User: What is the target, and where does the binder sit?

Reply: It is bacterial dTDP-4-dehydrorhamnose 3,5-epimerase. The site consists mostly of proline-rich loops, bordered by strands. Structures here are computed rather than measured, as is each verdict on whether binding rises, falls or holds.

User: The target is: MKVTETPIPGVVLLQPQIFGDDRGFFLETYNTEKLAAQNFPHVFVQDNMSMSRRGVLRGLHYQWPLPQGKLVQCIQGEIWDVALDIREGSPTFGQWHAEILNHENRNALYIPEGFAHGFAVLSETALVAYKCTAPYRAEQDAGIIYNDPQFNIPWSIENPQLSPKDQGLPTFKEVAPERRPQF

The starting nanobody, numbered sequentially, is: EVQLVESGGGLVQAGGSLRLFCAASGFSFSNYYMAWLRQAPGKRREWVAMIMTSGGTYYADSVKDRFTISRDNAKNTVSLQMNSLKPEDTAIYFCAAQNKNKFYLRSGAAHWGQGTQVTVSS

Predicted starting complex, target first:
């Protein structure tokens, strides 16, 4: 398992070692002791899974004031996974980083607490799993619209398929100050 | 035992300079970014300068071009050179450390100092 820094401090890429032979493959997707030894200090308390079809875009989601860090994998298929820093007072506020996560590279992306997270499905189907540093709190669930012009994220999908909830998300400017993540 | 110990605070006239120091012990200093924060009377604590493990620096707009943060990984120290001081710079200044892969301060810096008082008279 290799832990690689991205251009945004706190956003890290995990690249697993994959063991394969004619029967298939094996990899460790998470190992607390090995990751701690590589200065990956996060503790996860909830795991989620979703399946989504081609052209689906989920996000951008966050939770506040109990924020969730997320370690995201694409178990089968391919997604363009995006981390956006929306924490007021952050030296990297408004910056985003994206990775291709798929079943060939088997990489995982860590999305820090207070970031907004979303992904676009590039394969016919995508099975996505992620670990969270905090439990879900429905009353604290929040988001911003995927195409907010303030951030100008270059999504590769024209006319993405969004849930009704995601279609109704505000721009960041419309988010009430008390609902905004803080650095 | 983890410790961050600030020093170098004091009383200075407006336009003057001070240099703050923070001595760190009890943790892997090279894995932590270091920051200075300040809290003025009746105000929220705010960060003023940060220095990454790579040497990259960030400054709050209110102190940019007047303050300089530096670190010495061999001595486990961080310093803040404060020039052209103004009365509004009066505050308690705190040294803080956070794991470089946990890039946030307000919700849980891993380690904090006790603070050192800086008073700028007009």
């Amino acid at each position: 398992m290799k832990v690689t820094e991205t251009p945004i401090p706190g956003v890290v890429l995990l690249q697993p070692q994959i063991f394969g032979d004619d029967r298939g493959f094996f990899l460790e997707t998470y190992n607390t002791e090995k990751l701690a030894a590589q200065n990956f200090p996060h503790v996860f308390v909830q795991d989620n899974m979703s399946m989504s079809r081609r052209g689906v875009l989920r996000g951008l989601h966050y939770q506040w004031p109990l924020p969730q860090g997320k370690l995201v994998q694409c178990i089968q298929g391919e997604i363009w996974d995006v981390a956006l820093d929306i924490r007021e007072g952050s030296p990297t506020f408004g910056q985003w980083h994206a990775e291709i996560l798929n079943h060939e590279n088997r990489n995982a992306l860590y999305i820090p607490e207070g970031f907004a997270h979303g992904f676009a499905v590039l394969s016919e189907t995508a099975l996505v799993a992620y670990k969270c540093t905090a439990p879900y709190r429905a009353e604290q669930d929040a988001g911003i619209i995927y195409n907010d012009p303030q951030f100008n994220i270059p999504w590769s999908i024209e006319n993405p398929q969004l849930s009704p909830k995601d279609q109704g998300l505000p721009t960041f400017k419309e988010v009430a100050p008390e609902r905004r993540p803080q650095f | 035992e983890v410790q961050l110990v600030e020093s170098g605070g004091g009383l200075v006239q407006a336009g003057g300079s001070l240099r703050l120091f923070c001595a760190a012990s009890g943790f892997s200093f090279s894995n932590y970014y270091m920051a200075w924060l300040r809290q003025a009377p009746g105000k929220r604590r705010e960060w003023v300068a940060m220095i990454m493990t790579s040497g990259g620096t960030y400054y709050a707009d209110s102190v940019k071009d007047r303050f300089t943060i530096s670190r010495d990984n061999a001595k486990n120290t961080v310093s803040l050179q404060m020039n052209s001081l103004k009365p509004e710079d009066t505050a308690i200044y705190f040294c803080a450390a956070q794991n470089k892969n946990k890039f946030y301060l307000r919700s849980g810096a891993a380690h904090w100092g006790q603070g050192t008082q800086v008073t700028v008279s007009s």

Binder Y33 grazes target F183, and binder K100 forms a salt bridge with target E5. How would you describe the impact of Y to K at position 33 with K to R at position 100?

Reply: Strongly negative, by prediction. No reliable pose emerges, so neither replacement can be singled out.

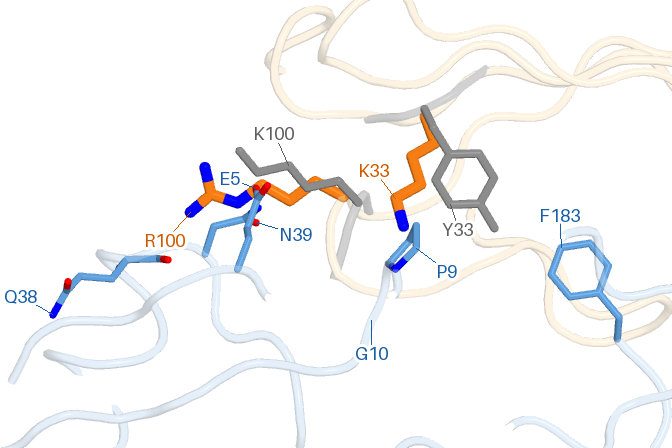
Y to K at position 33 and K to R at position 100, overlaid on the earlier pose near target E5 and F183, with old side chains gray, new ones orange and target residues blue. Only one of the repeated predictions is pictured each time, with dashes for its possible hydrogen bonds; the description keeps to bonds found in a majority of the models.

User: Binder N99 hydrogen-bonds to target N39 and touches P41; binder L105 rests against target F183. Does N to Q at position 99 with L to I at position 105 reduce binding?

Reply: Yes, it reduces predicted binding. The pose is uncertain, but even these conservative shape changes may spoil the fit.

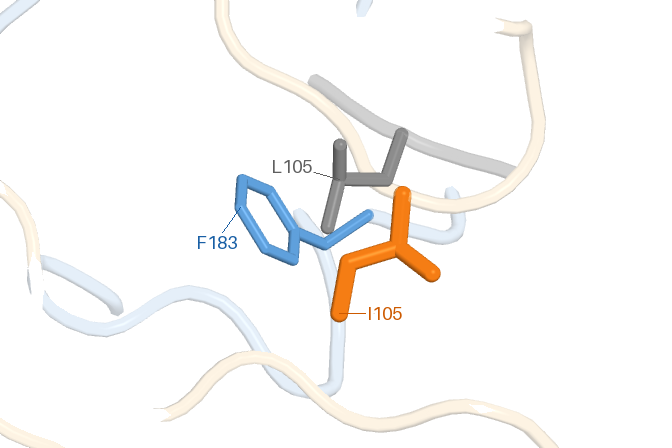
L to I at position 105, beside target F183.

User: Binder K102 lies against target P41 and H42. Does K to Y at position 102 with N to H at position 99 do anything to binding at all?

Reply: Yes, modelled binding weakens greatly, leaving no dependable pose. Two rings might crowd that target loop.

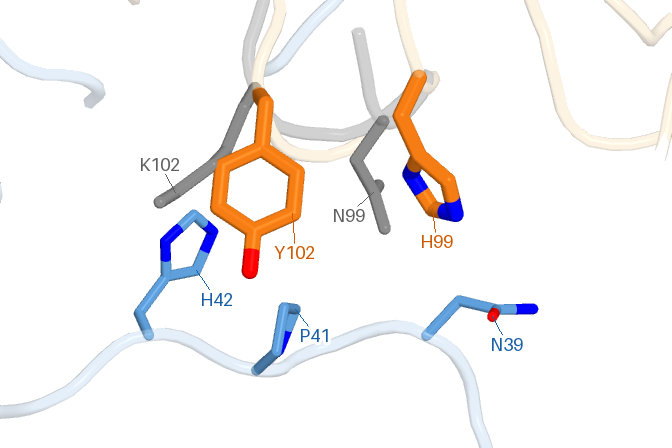
K to Y at position 102 and N to H at position 99, near target N39, P41 and H42.

User: Binder N31 touches target N39, binder F103 nestles among target P9, P91 and F183, and binder R106 also meets F183. Tell me if N to L at position 31, F to M at position 103 and R to L at position 106 compromise binding.

Reply: Yes, predicted binding is badly compromised. Placement is unclear, though losing the ring between the prolines is a plausible cost.

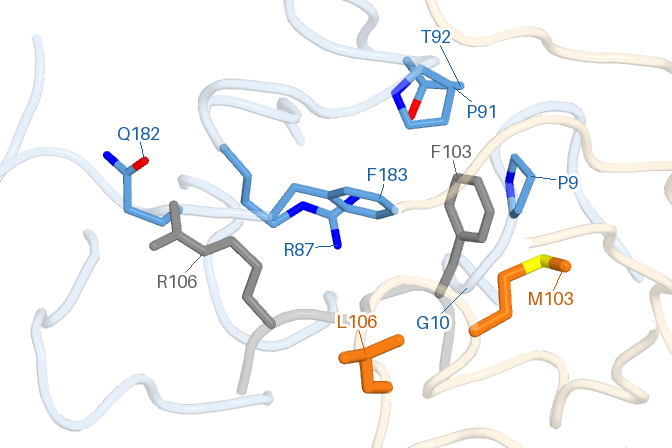
F to M at position 103 and R to L at position 106, near target P9, P91 and F183.

User: Binder Y58 leans on target P91. Does Y to D at position 58 with L to I at position 105 retain, exceed or fall short of the working design's binding?

Reply: It falls far short in the prediction, without a settled pose. Aspartate probably cannot cover proline as a ring does.

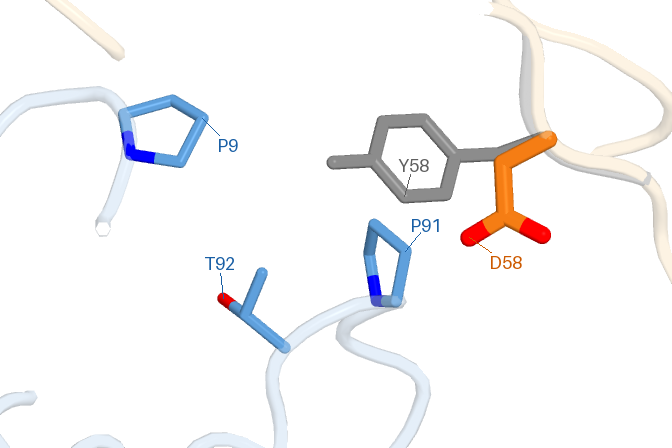
Y to D at position 58, overlaid on the earlier pose near target P91 and T92.

User: Binder A110 has no stable contact. Does A to L at position 110, with N to D at position 99 and K to Y at position 102 beside target P41, favour binding or disfavour it?

Reply: It heavily disfavours computed binding. There is no trustworthy pose to explain why.

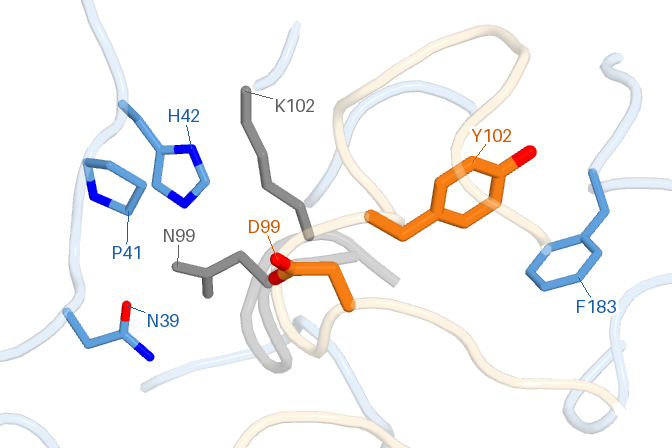
K to Y at position 102 and N to D at position 99, near target N39, P41 and H42.

User: Returning to the contacts with target N39 and F183, how would you describe N to T at position 31, N to R at position 99 and R to H at position 106?

Reply: Negative, the prediction suggests. Contacts are unresolved; arginine may be too long to reproduce asparagine's hydrogen bond.

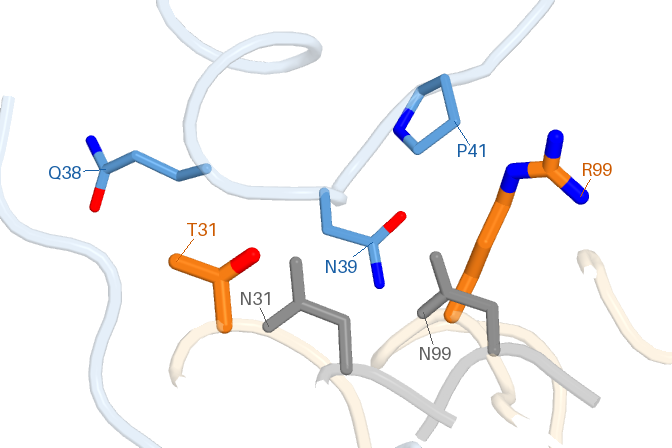
N to R at position 99 and N to T at position 31, near target N39 and P41.

User: Along the target loop from N39 to H42, does N to S at position 31 with K to I at position 102 reduce binding?

Reply: Yes, expected binding drops sharply, with no firm pose. Serine might reach target N39 poorly, but either replacement could contribute.

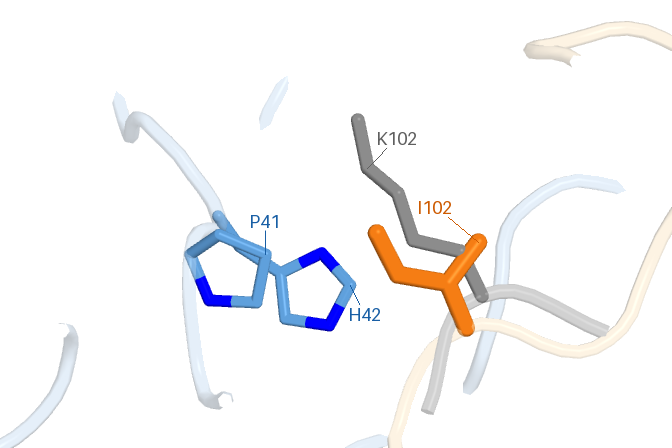
K to I at position 102, beside target P41 and H42.

User: At residues facing target F183, N39 and E5 respectively, do Y to F at position 33, N to L at position 99 and K to A at position 100 do anything?

Reply: Yes, they greatly weaken predicted binding. No pose is convincing; removing both a hydrogen bond and a salt bridge is probably costly.

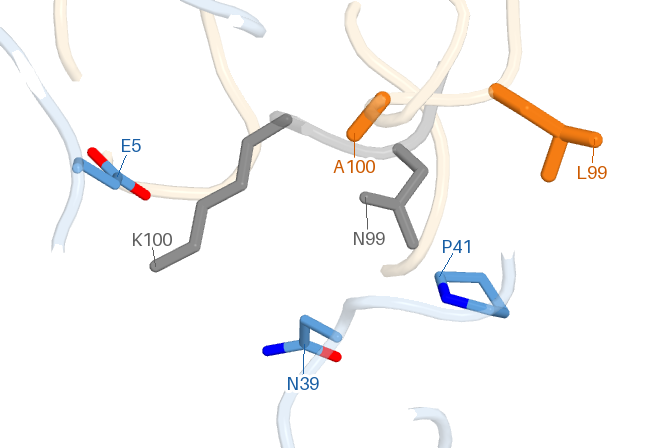
K to A at position 100 and N to L at position 99, near target E5, N39 and P41.

User: Binder Q98 lacks a steady partner, while binder K102 touches target P41 and H42, and binder Y104 meets target F183. Tell me if Q to I at position 98, K to I at position 102 and Y to N at position 104 compromise binding.

Reply: They don't; they strengthen predicted binding, and all three enter the working design. Binder I98 remains without a partner, I102 keeps lysine's contacts, and N104 skims target R87 and E113. Binder Y33 and T53 gain hydrogen bonds to target E5, and Y33 meets target P9, although binder M50 leaves target F183 and binder N99 leaves target P41. The gain may reflect the whole interface resettling.

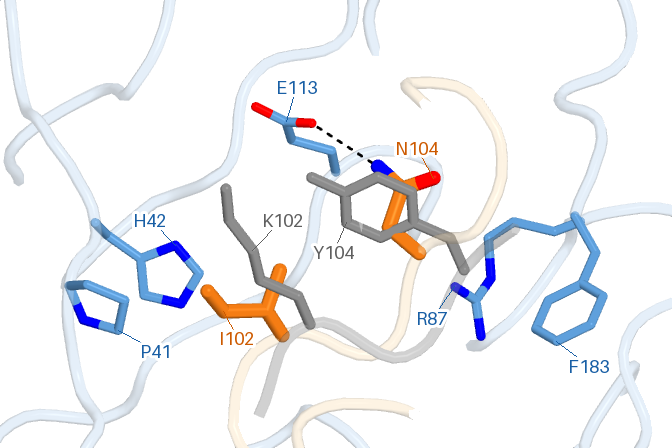
K to I at position 102 and Y to N at position 104, near target P41, H42, R87 and F183.

User: Binder Y33 and T53 now engage target E5, while binder R106 brushes target W64 and P67. Do Y to R at position 33, T to E at position 53 and R to Y at position 106 retain, exceed or fall short of the working design's binding?

Reply: They fall far short, as modelled. The pose is doubtful, but glutamate could repel target E5.

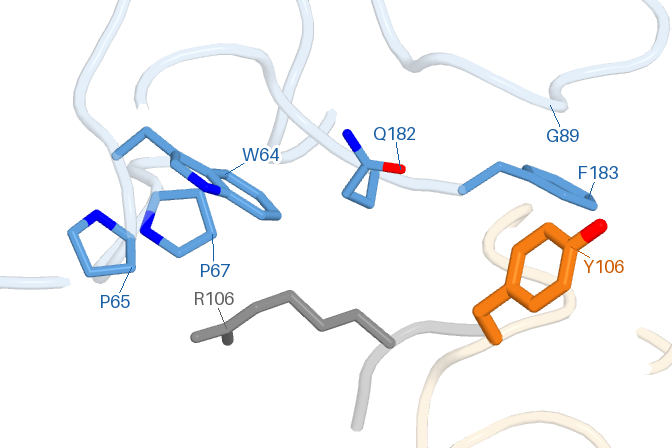
R to Y at position 106, overlaid on the earlier pose near target W64 and P67.

User: Binder N31 bonds through its backbone to target N39; binder Y58 hydrogen-bonds to target P7's backbone and covers P91 and T92. Do N to D at position 31, Y to F at position 58 and R to P at position 106 favour binding or disfavour it?

Reply: They strongly disfavour predicted binding, with placement unresolved. Phenylalanine lacks the bonding hydroxyl, and proline may distort CDR3, the binder's main contact loop.

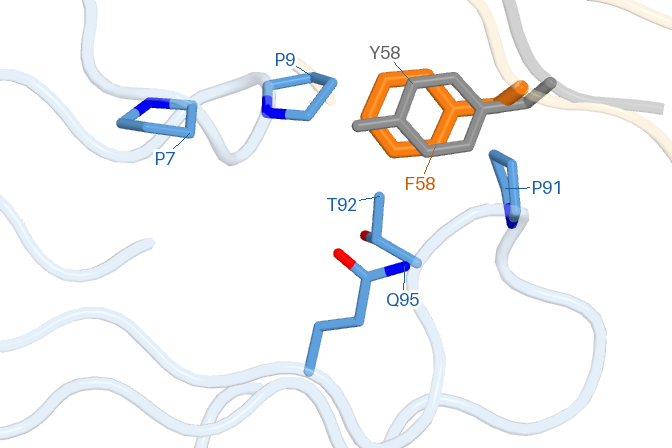
Y to F at position 58, near target P7, P91 and T92.

User: Binder M52 touches target P9, and binder L105 touches target F183. Binder K100 pairs with target E5 and shares a backbone hydrogen bond with target G10. What is the impact of M to V at position 52, K to R at position 100 and L to Y at position 105?

Reply: Very negative, as computed, with no clear pose. Preserving charge and broadly hydrophobic character seems insufficient when shapes change.

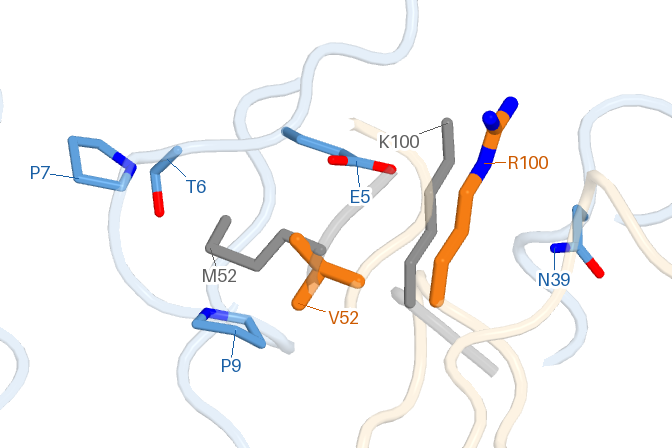
K to R at position 100 and M to V at position 52, near target E5 and P9.

User: At the contacts with target N39, E5 and P41, do N to F at position 31, K to V at position 100 and I to L at position 102 reduce binding?

Reply: Yes, predicted binding falls steeply. The arrangement is uncertain, but the missing salt bridge is a likely contributor.

{FIG14 }
K to V at position 100 and I to L at position 102.

User: Set that design aside for a moment. Binder N101 touches target V12 and hydrogen-bonds to target N39's backbone and, through its own backbone, to H42. Does N to F at position 101 with Y to H at position 58 do anything?

Reply: Yes, it weakens modelled binding. Binder F101 contacts target V3, V12, N39 and P41, but binder H58 keeps only target T92. Binder N99 loses its bond to target N39, and binder I102 leaves target H42. These losses may outweigh the ring's packing.

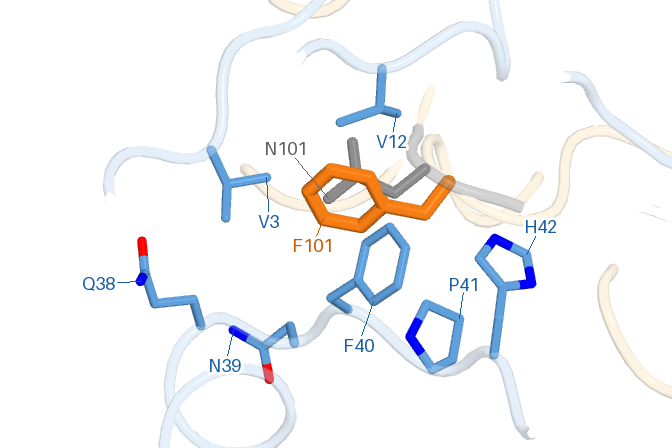
N to F at position 101, near target V3, V12, N39 and P41.

User: Returning to the design with N to F at position 31, K to V at position 100 and I to L at position 102, where does it stand?

Reply: Its predicted binding is severely compromised, so the working design stays unchanged.

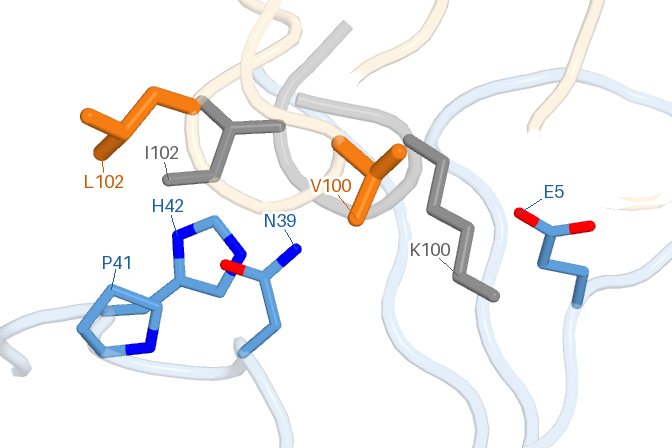
K to V at position 100 and I to L at position 102, near target E5, P41 and H42.

User: Binder Y58 bonds to target P7, binder N101 to target N39, and binder N104 skims target R87. Do Y to F at position 58, N to F at position 101 and N to Y at position 104 retain, exceed or fall short of the working design's binding?

Reply: They fall short, by prediction. Binder F58 covers target P9, P91 and T92; binder F101 reaches target V3, V12 and F40; binder Y104 engages target R87, Q182 and F183. Hydrogen bonds to target P7 and G10 disappear, but the contacts do not clearly explain the decline.

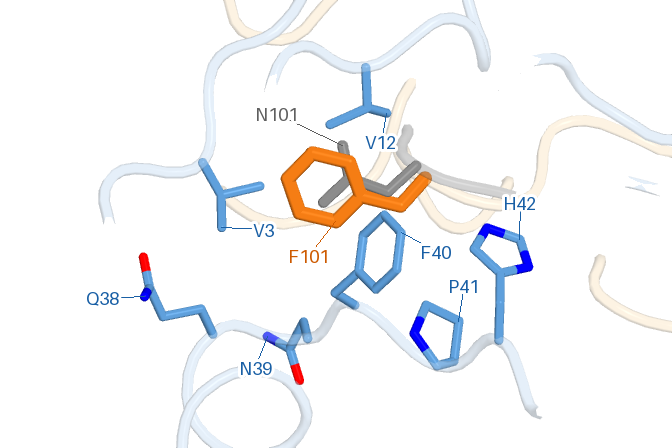
N to F at position 101, near target V3, V12 and F40.

User: With binder N101 beside target V12 and N39, and binder I102 against target P41 and H42, do N to F at position 101 and I to A at position 102 favour binding or disfavour it?

Reply: They greatly favour predicted binding, and both are kept. Binder F101 settles against target V3, V12, N39 and F40, retaining its backbone bond to H42. Binder A102 makes only glancing contact, while binder N99 regains target P41 and adds a bond to N39's backbone. Binder K100 loses its bond to target G10. Alanine may give the loop room to seat the ring, though neither replacement appears alone.

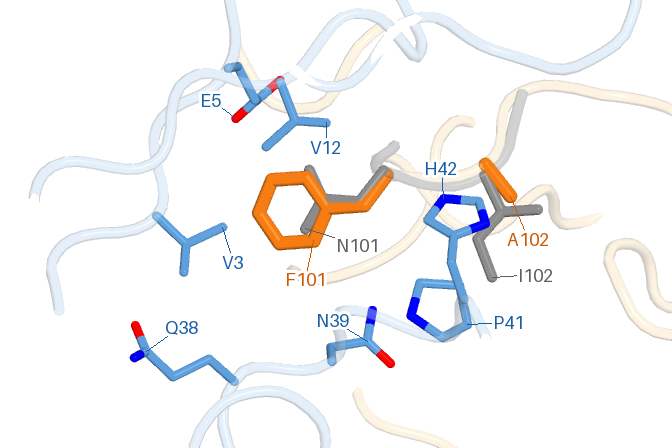
N to F at position 101 and I to A at position 102, near target V3, V12, P41 and H42.

User: Which design ranks highest overall?

Reply: The one carrying I98, F101, A102 and N104 ranks far above the start, with a moderately confident predicted interface: EVQLVESGGGLVQAGGSLRLFCAASGFSFSNYYMAWLRQAPGKRREWVAMIMTSGGTYYADSVKDRFTISRDNAKNTVSLQMNSLKPEDTAIYFCAAINKFAFNLRSGAAHWGQGTQVTVSS

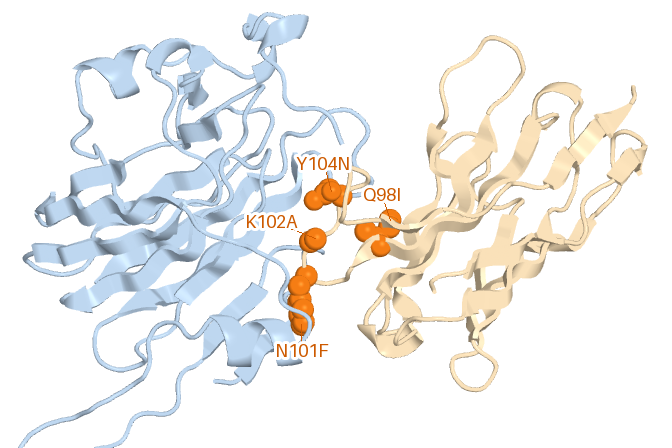
The final complex, with the target pale blue, the binder pale orange and side chains differing from the start as orange spheres.

User: What does this target want from a binder?

Reply: The predictions favour aromatic and hydrophobic cover over target P9, P91 and F183, supplied by binder W47, M50, M52, Y58, F103 and L105. Target E5 suits binder K100's charge and the hydroxyls of Y33 and T53, while target N39 suits binder N31 and N99. The patch at target V3, V12 and F40 suits binder F101 when paired with small A102 and retained Y58.

They disfavour designs that replace binder N31, Y58, N99, K100 or F103, put tyrosine at position 102, or bring an acid near target E5. Because replacements come in groups, each individual preference remains an inference.